# Antibody Fv variants against the toxin RelE

The target was the bacterial addiction module toxin RelE.

Target sequence: MTMLSASPSIKPVVWIGSTKADLRNFPEEVKDSIGFALYVAQQGGKHADAKPLRGFGSAGVLEIVEDHDGDTYRAVYTVRLAGRVYVLHAFQKKSKTGIETPKAEINLIKSRLKRAEEEHAAWLERRKGTKEHG

Starting Fv, numbered sequentially along each chain: VH: EVQLVQSGAEVKKPGSSVKVSCKASGGTFSELNLSWVRQAPGQGLEWMGGILLVLDTINYAQKFQGRVTITADESTSTAYMELSSLRSEDTAVYYCARGPDIESDKPEDYGSWGQGTLVTVSS VL: NFMLTQPHSVSESPGKTVTISCTRSSGSIRYSNVYWYQQRPGSAPTTVIYRNNQRPSGVPDRFSGSIDSSSNSASLTISGLKTEDEADYYCQSFAGSLTILVFGGGTKLTVL

All structures and binding outcomes here were computed, not measured.

## Loops along the target's helices and strand

Light-chain Ser32Thr changed a CDR-L1 residue that grazed target Phe36. Compared with the starting design, the first baseline, it produced equivalent predicted binding and was not kept. The threonine made no lasting contact, so its extra methyl group apparently added nothing.

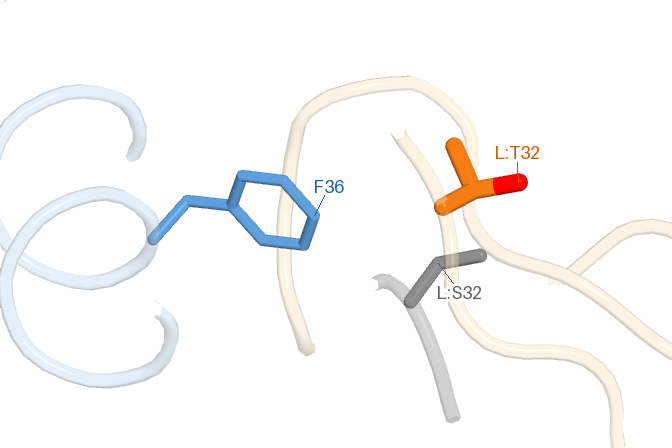
Light-chain Ser32Thr beside target Phe36, with the old side chain gray, the new one orange and the target blue. Here and below, any dashes link polar atoms that lie close in one sampled model; the text follows the consensus of the predictions, so the two can differ.

Heavy-chain Leu55Glu + Ile102Leu + Pro107Glu altered two loops. In CDR-H2, Leu55 lay against target Leu23 and hydrogen-bonded through its backbone to target Lys31. In CDR-H3, Ile102 and Pro107 rested on target Trp15 and Ile10, respectively. The takeaway was that predicted binding deteriorated sharply, and the variant was dropped. No reliable bound arrangement emerged. A charge in the nonpolar site of heavy-chain Leu55 was a plausible cause, though no swap was isolated.

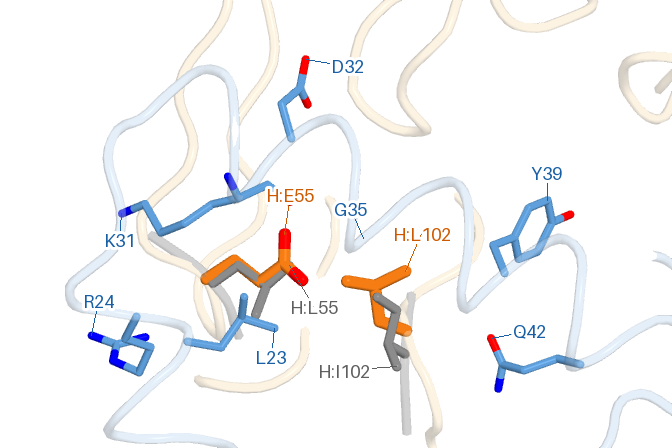
Heavy-chain Ile102Leu + Leu55Glu, overlaid on the baseline pose, near target Leu23, Lys31 and Tyr39.

Heavy-chain Ser104Thr enlarged a CDR-H3 residue that brushed target Pro12. Modelled binding after the swap remained comparable, and the baseline stood. The threonine touched that proline just as faintly, probably burying little new surface.

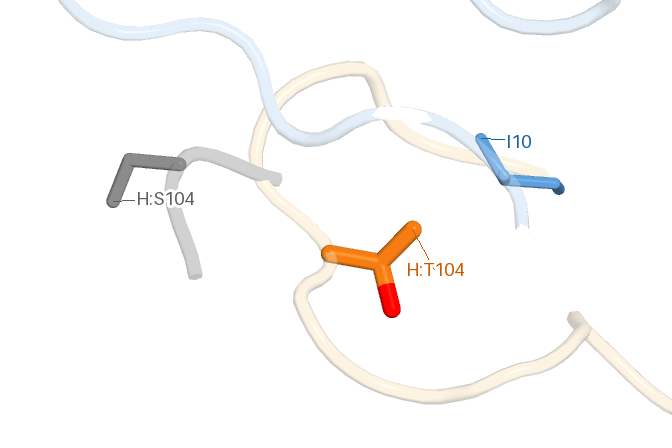
Heavy-chain Ser104Thr near target Ile10, with the old binder overlaid on the new pose.

## Around target Asp32 and the N-terminal loop

Heavy-chain Asn59Asp replaced a CDR-H2 amide that hydrogen-bonded to target Asp32. Against the baseline, it produced far looser predicted binding and was discarded. The binder could no longer be placed with confidence. The likely reason was that a hydrogen-bond donor had become a carboxylate, which would repel its former partner.

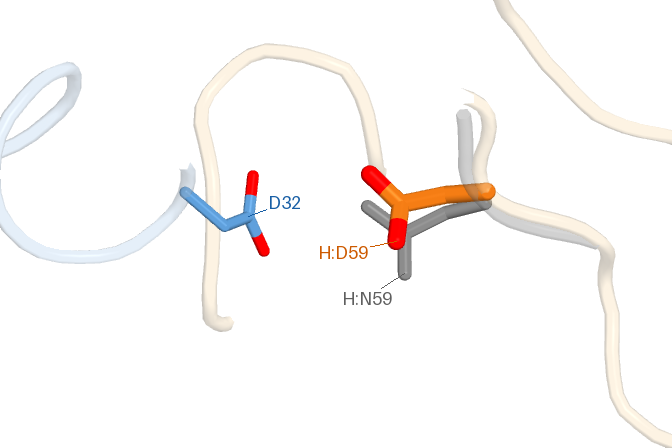
Heavy-chain Asn59Asp, overlaid on the baseline pose, beside target Asp32.

Light-chain Gln54Met changed a CDR-L2 residue in faint contact with target Ser7 and Pro8. The takeaway was that computed binding held steady, so the glutamine stayed. The methionine only skimmed target Ser7, suggesting that this edge offered it no pocket.

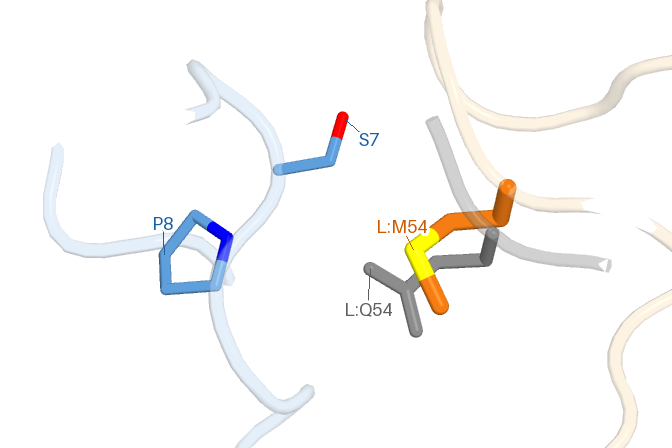
Light-chain Gln54Met beside target Ser7 and Pro8.

Light-chain Ile100Lys put a positive charge in CDR-L3, where the isoleucine just reached target Asp32. Predicted binding after this swap improved, and the variant became the baseline. The lysine's contact with that aspartate was also marginal, so direct contacts did not explain the gain. Longer-range attraction between opposite charges may have contributed.

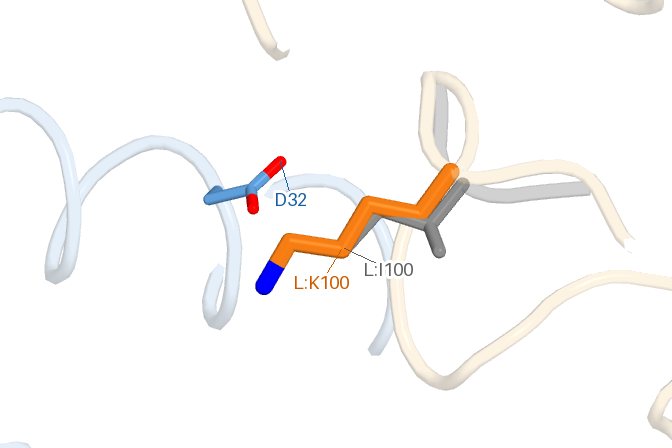
Light-chain Ile100Lys beside target Asp32.

Heavy-chain Thr57Asn changed a CDR-H2 residue that leaned on target Glu28 and Lys31. Compared with the baseline, it produced tighter predicted binding and was carried forward. The asparagine stayed against target Lys31 and hydrogen-bonded to target Glu28 and Asp32, probably because its amide could donate to both acids. Light-chain Lys100 now formed a salt bridge with target Asp32, light-chain Ser97 settled against the same residue, and heavy-chain Ile102 reached target Tyr39.

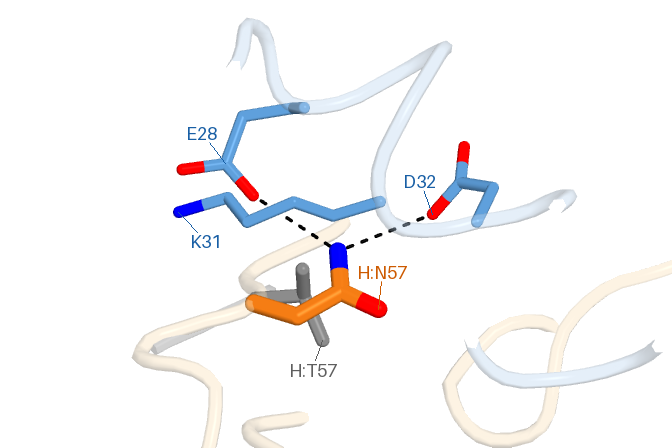
Heavy-chain Thr57Asn among target Glu28, Lys31 and Asp32.

## The target's aromatic residues

Heavy-chain Leu55Ala + light-chain Asn33Tyr + light-chain Leu98Ser spanned three loops. Heavy-chain Leu55 lay against target Trp15 and Leu23, with its backbone bonded to target Lys31. Light-chain Asn33 hydrogen-bonded to target Tyr39 and Gln43, and light-chain Leu98 covered target Phe36 and Tyr39. The takeaway was a steep deterioration in predicted binding, and the baseline stood. No dependable pose was found. Shrinking both leucines plausibly removed important hydrophobic packing, but the three effects could not be separated.

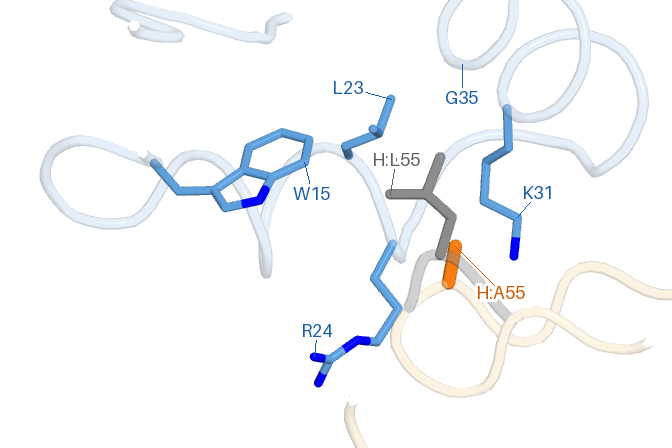
Heavy-chain Leu55Ala near target Trp15, Leu23 and Lys31.

Heavy-chain Ser104Arg + light-chain Asn33Phe + light-chain Tyr35Thr also replaced the asparagine bonded to target Tyr39 and Gln43. The heavy-chain serine grazed target Ile10 and Gln42, and the light-chain tyrosine grazed target Tyr39. Modelled binding afterwards remained comparable, and the swaps were not kept. Neither the arginine nor the threonine held a contact, but light-chain Phe33 nestled among target Phe36, Tyr39, Val40 and Gln43. New hydrogen bonds joined heavy-chain Tyr110 to target Tyr39 and light-chain Arg51 to target Gln43. These and the ring's packing may have offset the lost bonds.

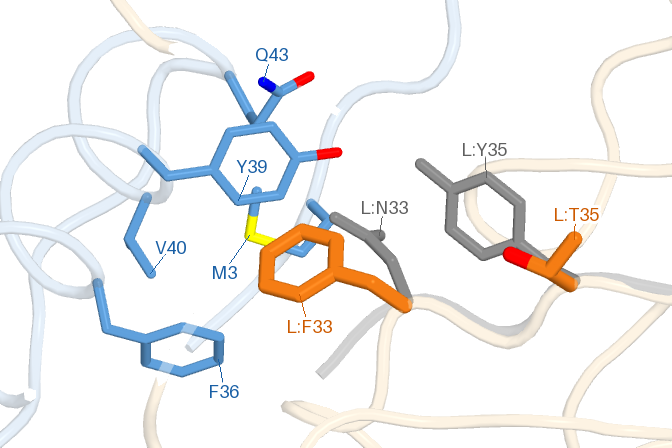
Light-chain Asn33Phe + Tyr35Thr near target Phe36, Tyr39, Val40 and Gln43.

Heavy-chain Ile58Ser + light-chain Tyr31Arg + light-chain Asn33His changed that same asparagine, an isoleucine whose backbone bonded to target Glu28, and a tyrosine that brushed target Phe36 and Val40. The variant produced predicted binding equivalent to the baseline's and was set aside. Heavy-chain Ser58 kept the backbone bond, and light-chain Arg31 skimmed target Phe36. Light-chain His33 hydrogen-bonded to target Tyr39 and lay against both it and target Gln43, apparently an adequate substitute. Light-chain Ser32 gained packing with target Phe36 as light-chain Phe94 lost it.

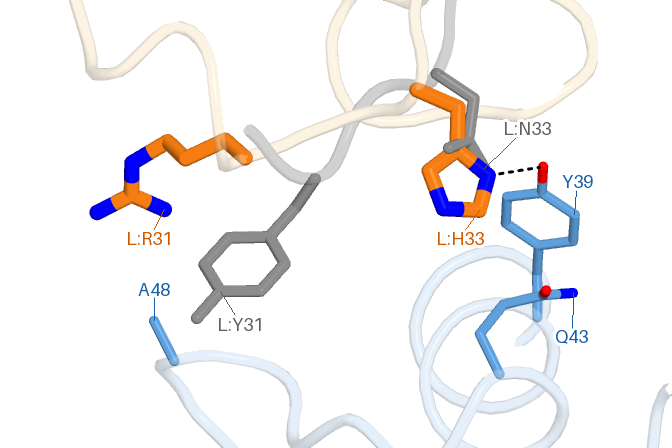
Light-chain Asn33His + Tyr31Arg near target Tyr39, Gln43 and Ala48.

Heavy-chain Val54Ile + heavy-chain Ile58Lys + light-chain Gly96Lys altered CDR-H2 and CDR-L3. The valine rested on target Lys20 and bonded through its backbone to target Arg24, as the isoleucine did to target Glu28. The glycine lightly touched target Asp32, Ser33 and Phe36. The takeaway was that expected binding held steady, leaving the baseline unchanged. Both backbone bonds survived, and light-chain Lys96 stayed peripheral. Heavy-chain Ile54 added contact with target Trp15 while heavy-chain Leu55 lost it, perhaps an even trade.

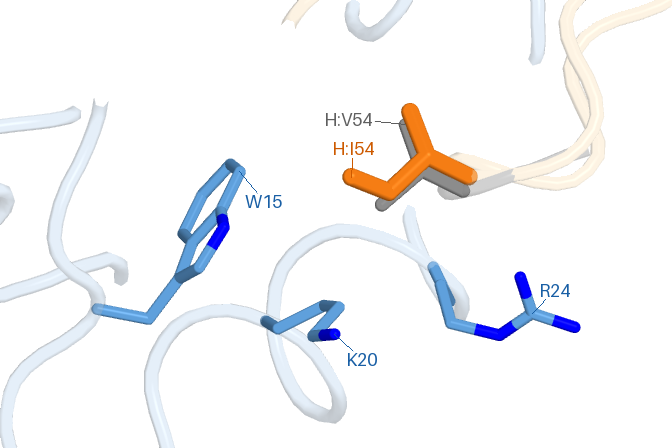
Heavy-chain Val54Ile among target Trp15, Lys20 and Arg24.

Light-chain Leu98Trp enlarged the CDR-L3 residue seated on target Phe36 and Tyr39. Predicted binding after the swap deteriorated, so the leucine stayed. The pose shifted, with the tryptophan lying against target Ile10, Tyr39 and Gln43 and hydrogen-bonding to target Gln42. Heavy-chain Ile102 and light-chain Phe94 found new contacts, but heavy-chain Asn59 lost its bond to target Asp32, and heavy-chain Pro100 and Ile102 left target Tyr39. The indole was probably too bulky for the original fit, and its new contacts did not repay those displaced.

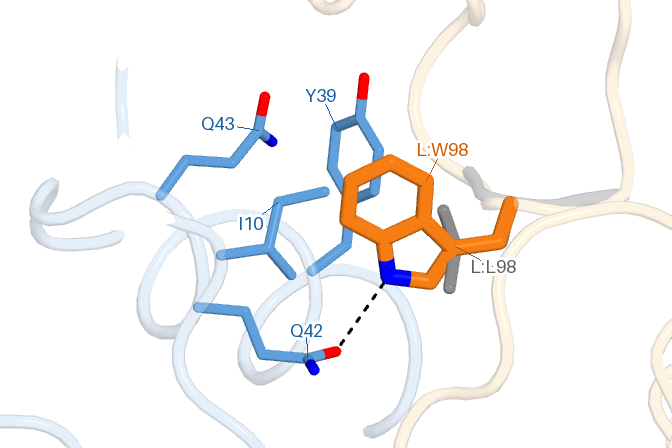
Light-chain Leu98Trp near target Ile10, Tyr39, Gln42 and Gln43, with the old binder overlaid on the new pose.

## CDR-H3 and its neighbors

Heavy-chain Ile102Leu + heavy-chain Glu103Asn + light-chain Tyr31Asp changed CDR-H3 and CDR-L1. The isoleucine lay on target Trp15 and Tyr39, with a backbone bond to target Gln42. The glutamate hydrogen-bonded to target Trp15 and formed a salt bridge with target Lys20, while the tyrosine grazed target Phe36 and Val40. Compared with the baseline, the variant produced tighter predicted binding, and all three swaps were carried forward.

Heavy-chain Leu102 fitted among target Val13, Trp15, Leu38 and Tyr39, and heavy-chain Asn103 paired backbone to backbone with target Val13. Light-chain Asp31 only brushed target Phe36. Among other rearrangements, heavy-chain Pro107 settled on target Ile10 and Pro12. Leucine's branching may have suited the hydrophobic patch better, although no single swap could be credited.

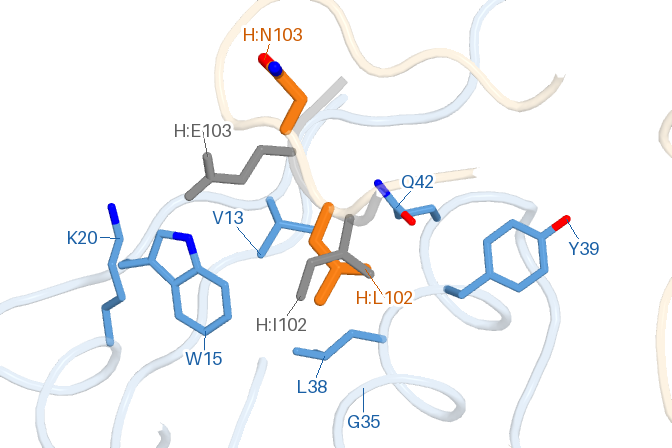
Heavy-chain Ile102Leu + Glu103Asn near target Val13, Trp15, Lys20, Leu38 and Tyr39.

Heavy-chain Asn57Ser + Pro100Glu + Asp101Lys replaced the asparagine bridging target Glu28 and Asp32, a proline resting on target Tyr39, and an aspartate whose backbone bonded to target Gln42. The takeaway was that computed binding deteriorated greatly, and the variant was dropped. The glutamate still lay against target Tyr39, but the serine and lysine kept only faint contacts, and heavy-chain Pro107 lost its packing. Serine was probably too short to bridge the acids, and the other swaps may have reshaped CDR-H3.

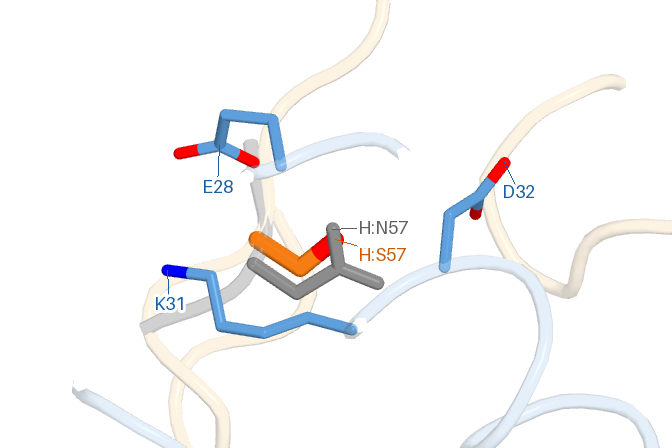
Heavy-chain Asn57Ser among target Glu28, Lys31 and Asp32.

Heavy-chain Pro107Ser removed the ring lying against target Ile10 and Pro12. Modelled binding afterwards remained comparable, and the proline was retained. The serine made no persistent contact, but heavy-chain Leu102 gained a backbone bond with target Val13 and light-chain Gln54 met target Ser7, which may have compensated.

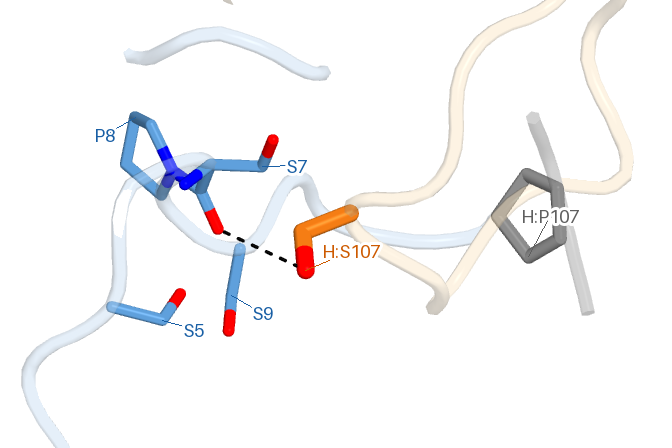
Heavy-chain Pro107Ser near target Ser5, Ser7, Pro8 and Ser9, with the old binder overlaid on the new pose.

Heavy-chain Glu31Lys + heavy-chain Asn103Glu + light-chain Ser32Asn changed residues that, respectively, formed a salt bridge with target Lys20, paired with the backbone of target Val13, and leaned on target Phe36. Against the baseline, the variant produced equivalent predicted binding and was not adopted. The new CDR-H1 lysine held no contact, but heavy-chain Glu103 bonded to target Trp15 and Lys20, and heavy-chain Leu102 took over the pairing with target Val13. Light-chain Asn32 stayed on target Phe36. The lost interactions seemed to have passed to other residues.

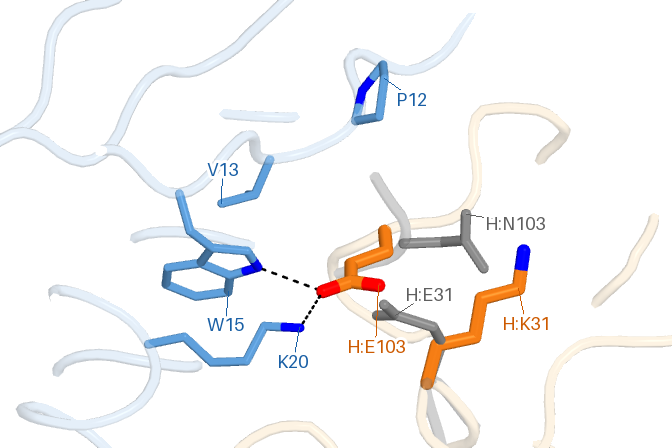
Heavy-chain Asn103Glu + Glu31Lys near target Pro12, Val13, Trp15 and Lys20.

## The whole interface

The best design combined heavy-chain Thr57Asn + Ile102Leu + Glu103Asn with light-chain Tyr31Asp + Ile100Lys. It was predicted to bind far better than the start, with a confidently modelled interface.

Final sequence: VH: EVQLVQSGAEVKKPGSSVKVSCKASGGTFSELNLSWVRQAPGQGLEWMGGILLVLDNINYAQKFQGRVTITADESTSTAYMELSSLRSEDTAVYYCARGPDLNSDKPEDYGSWGQGTLVTVSS VL: NFMLTQPHSVSESPGKTVTISCTRSSGSIRDSNVYWYQQRPGSAPTTVIYRNNQRPSGVPDRFSGSIDSSSNSASLTISGLKTEDEADYYCQSFAGSLTKLVFGGGTKLTVL

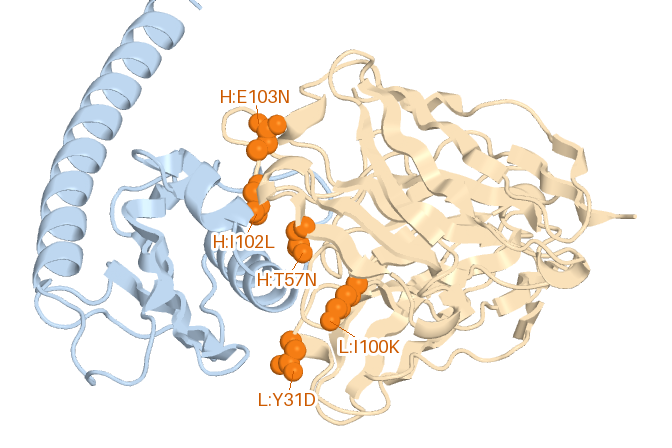
The final complex, with the target pale blue, the binder pale orange and side chains that differ from the start as orange spheres.

Opposite the target's acidic Glu28 and Asp32, the predictions favored hydrogen-bond donors and positive charge: asparagines at heavy-chain 57 and 59, and lysine at light-chain 100. On the hydrophobic surface they favored medium-sized nonpolar side chains: heavy-chain Leu55 on target Trp15 and Leu23, heavy-chain Leu102 among target Val13, Trp15, Leu38 and Tyr39, and light-chain Leu98 on target Phe36 and Tyr39. The evidence for the two heavy-chain leucines came only from combined swaps.

There was more freedom at heavy-chain 58, which bonded through its backbone, at light-chain 33, where phenylalanine and histidine were tolerated in combinations, and at heavy-chain 104 and 107 and light-chain 32 and 54. The predictions argued against an acid at heavy-chain 59 and a bulky ring at light-chain 98. Less directly, they disfavored charging or shrinking heavy-chain Leu55, shrinking light-chain Leu98 or heavy-chain Asn57, and replacing heavy-chain Pro100 and Asp101 with glutamate and lysine.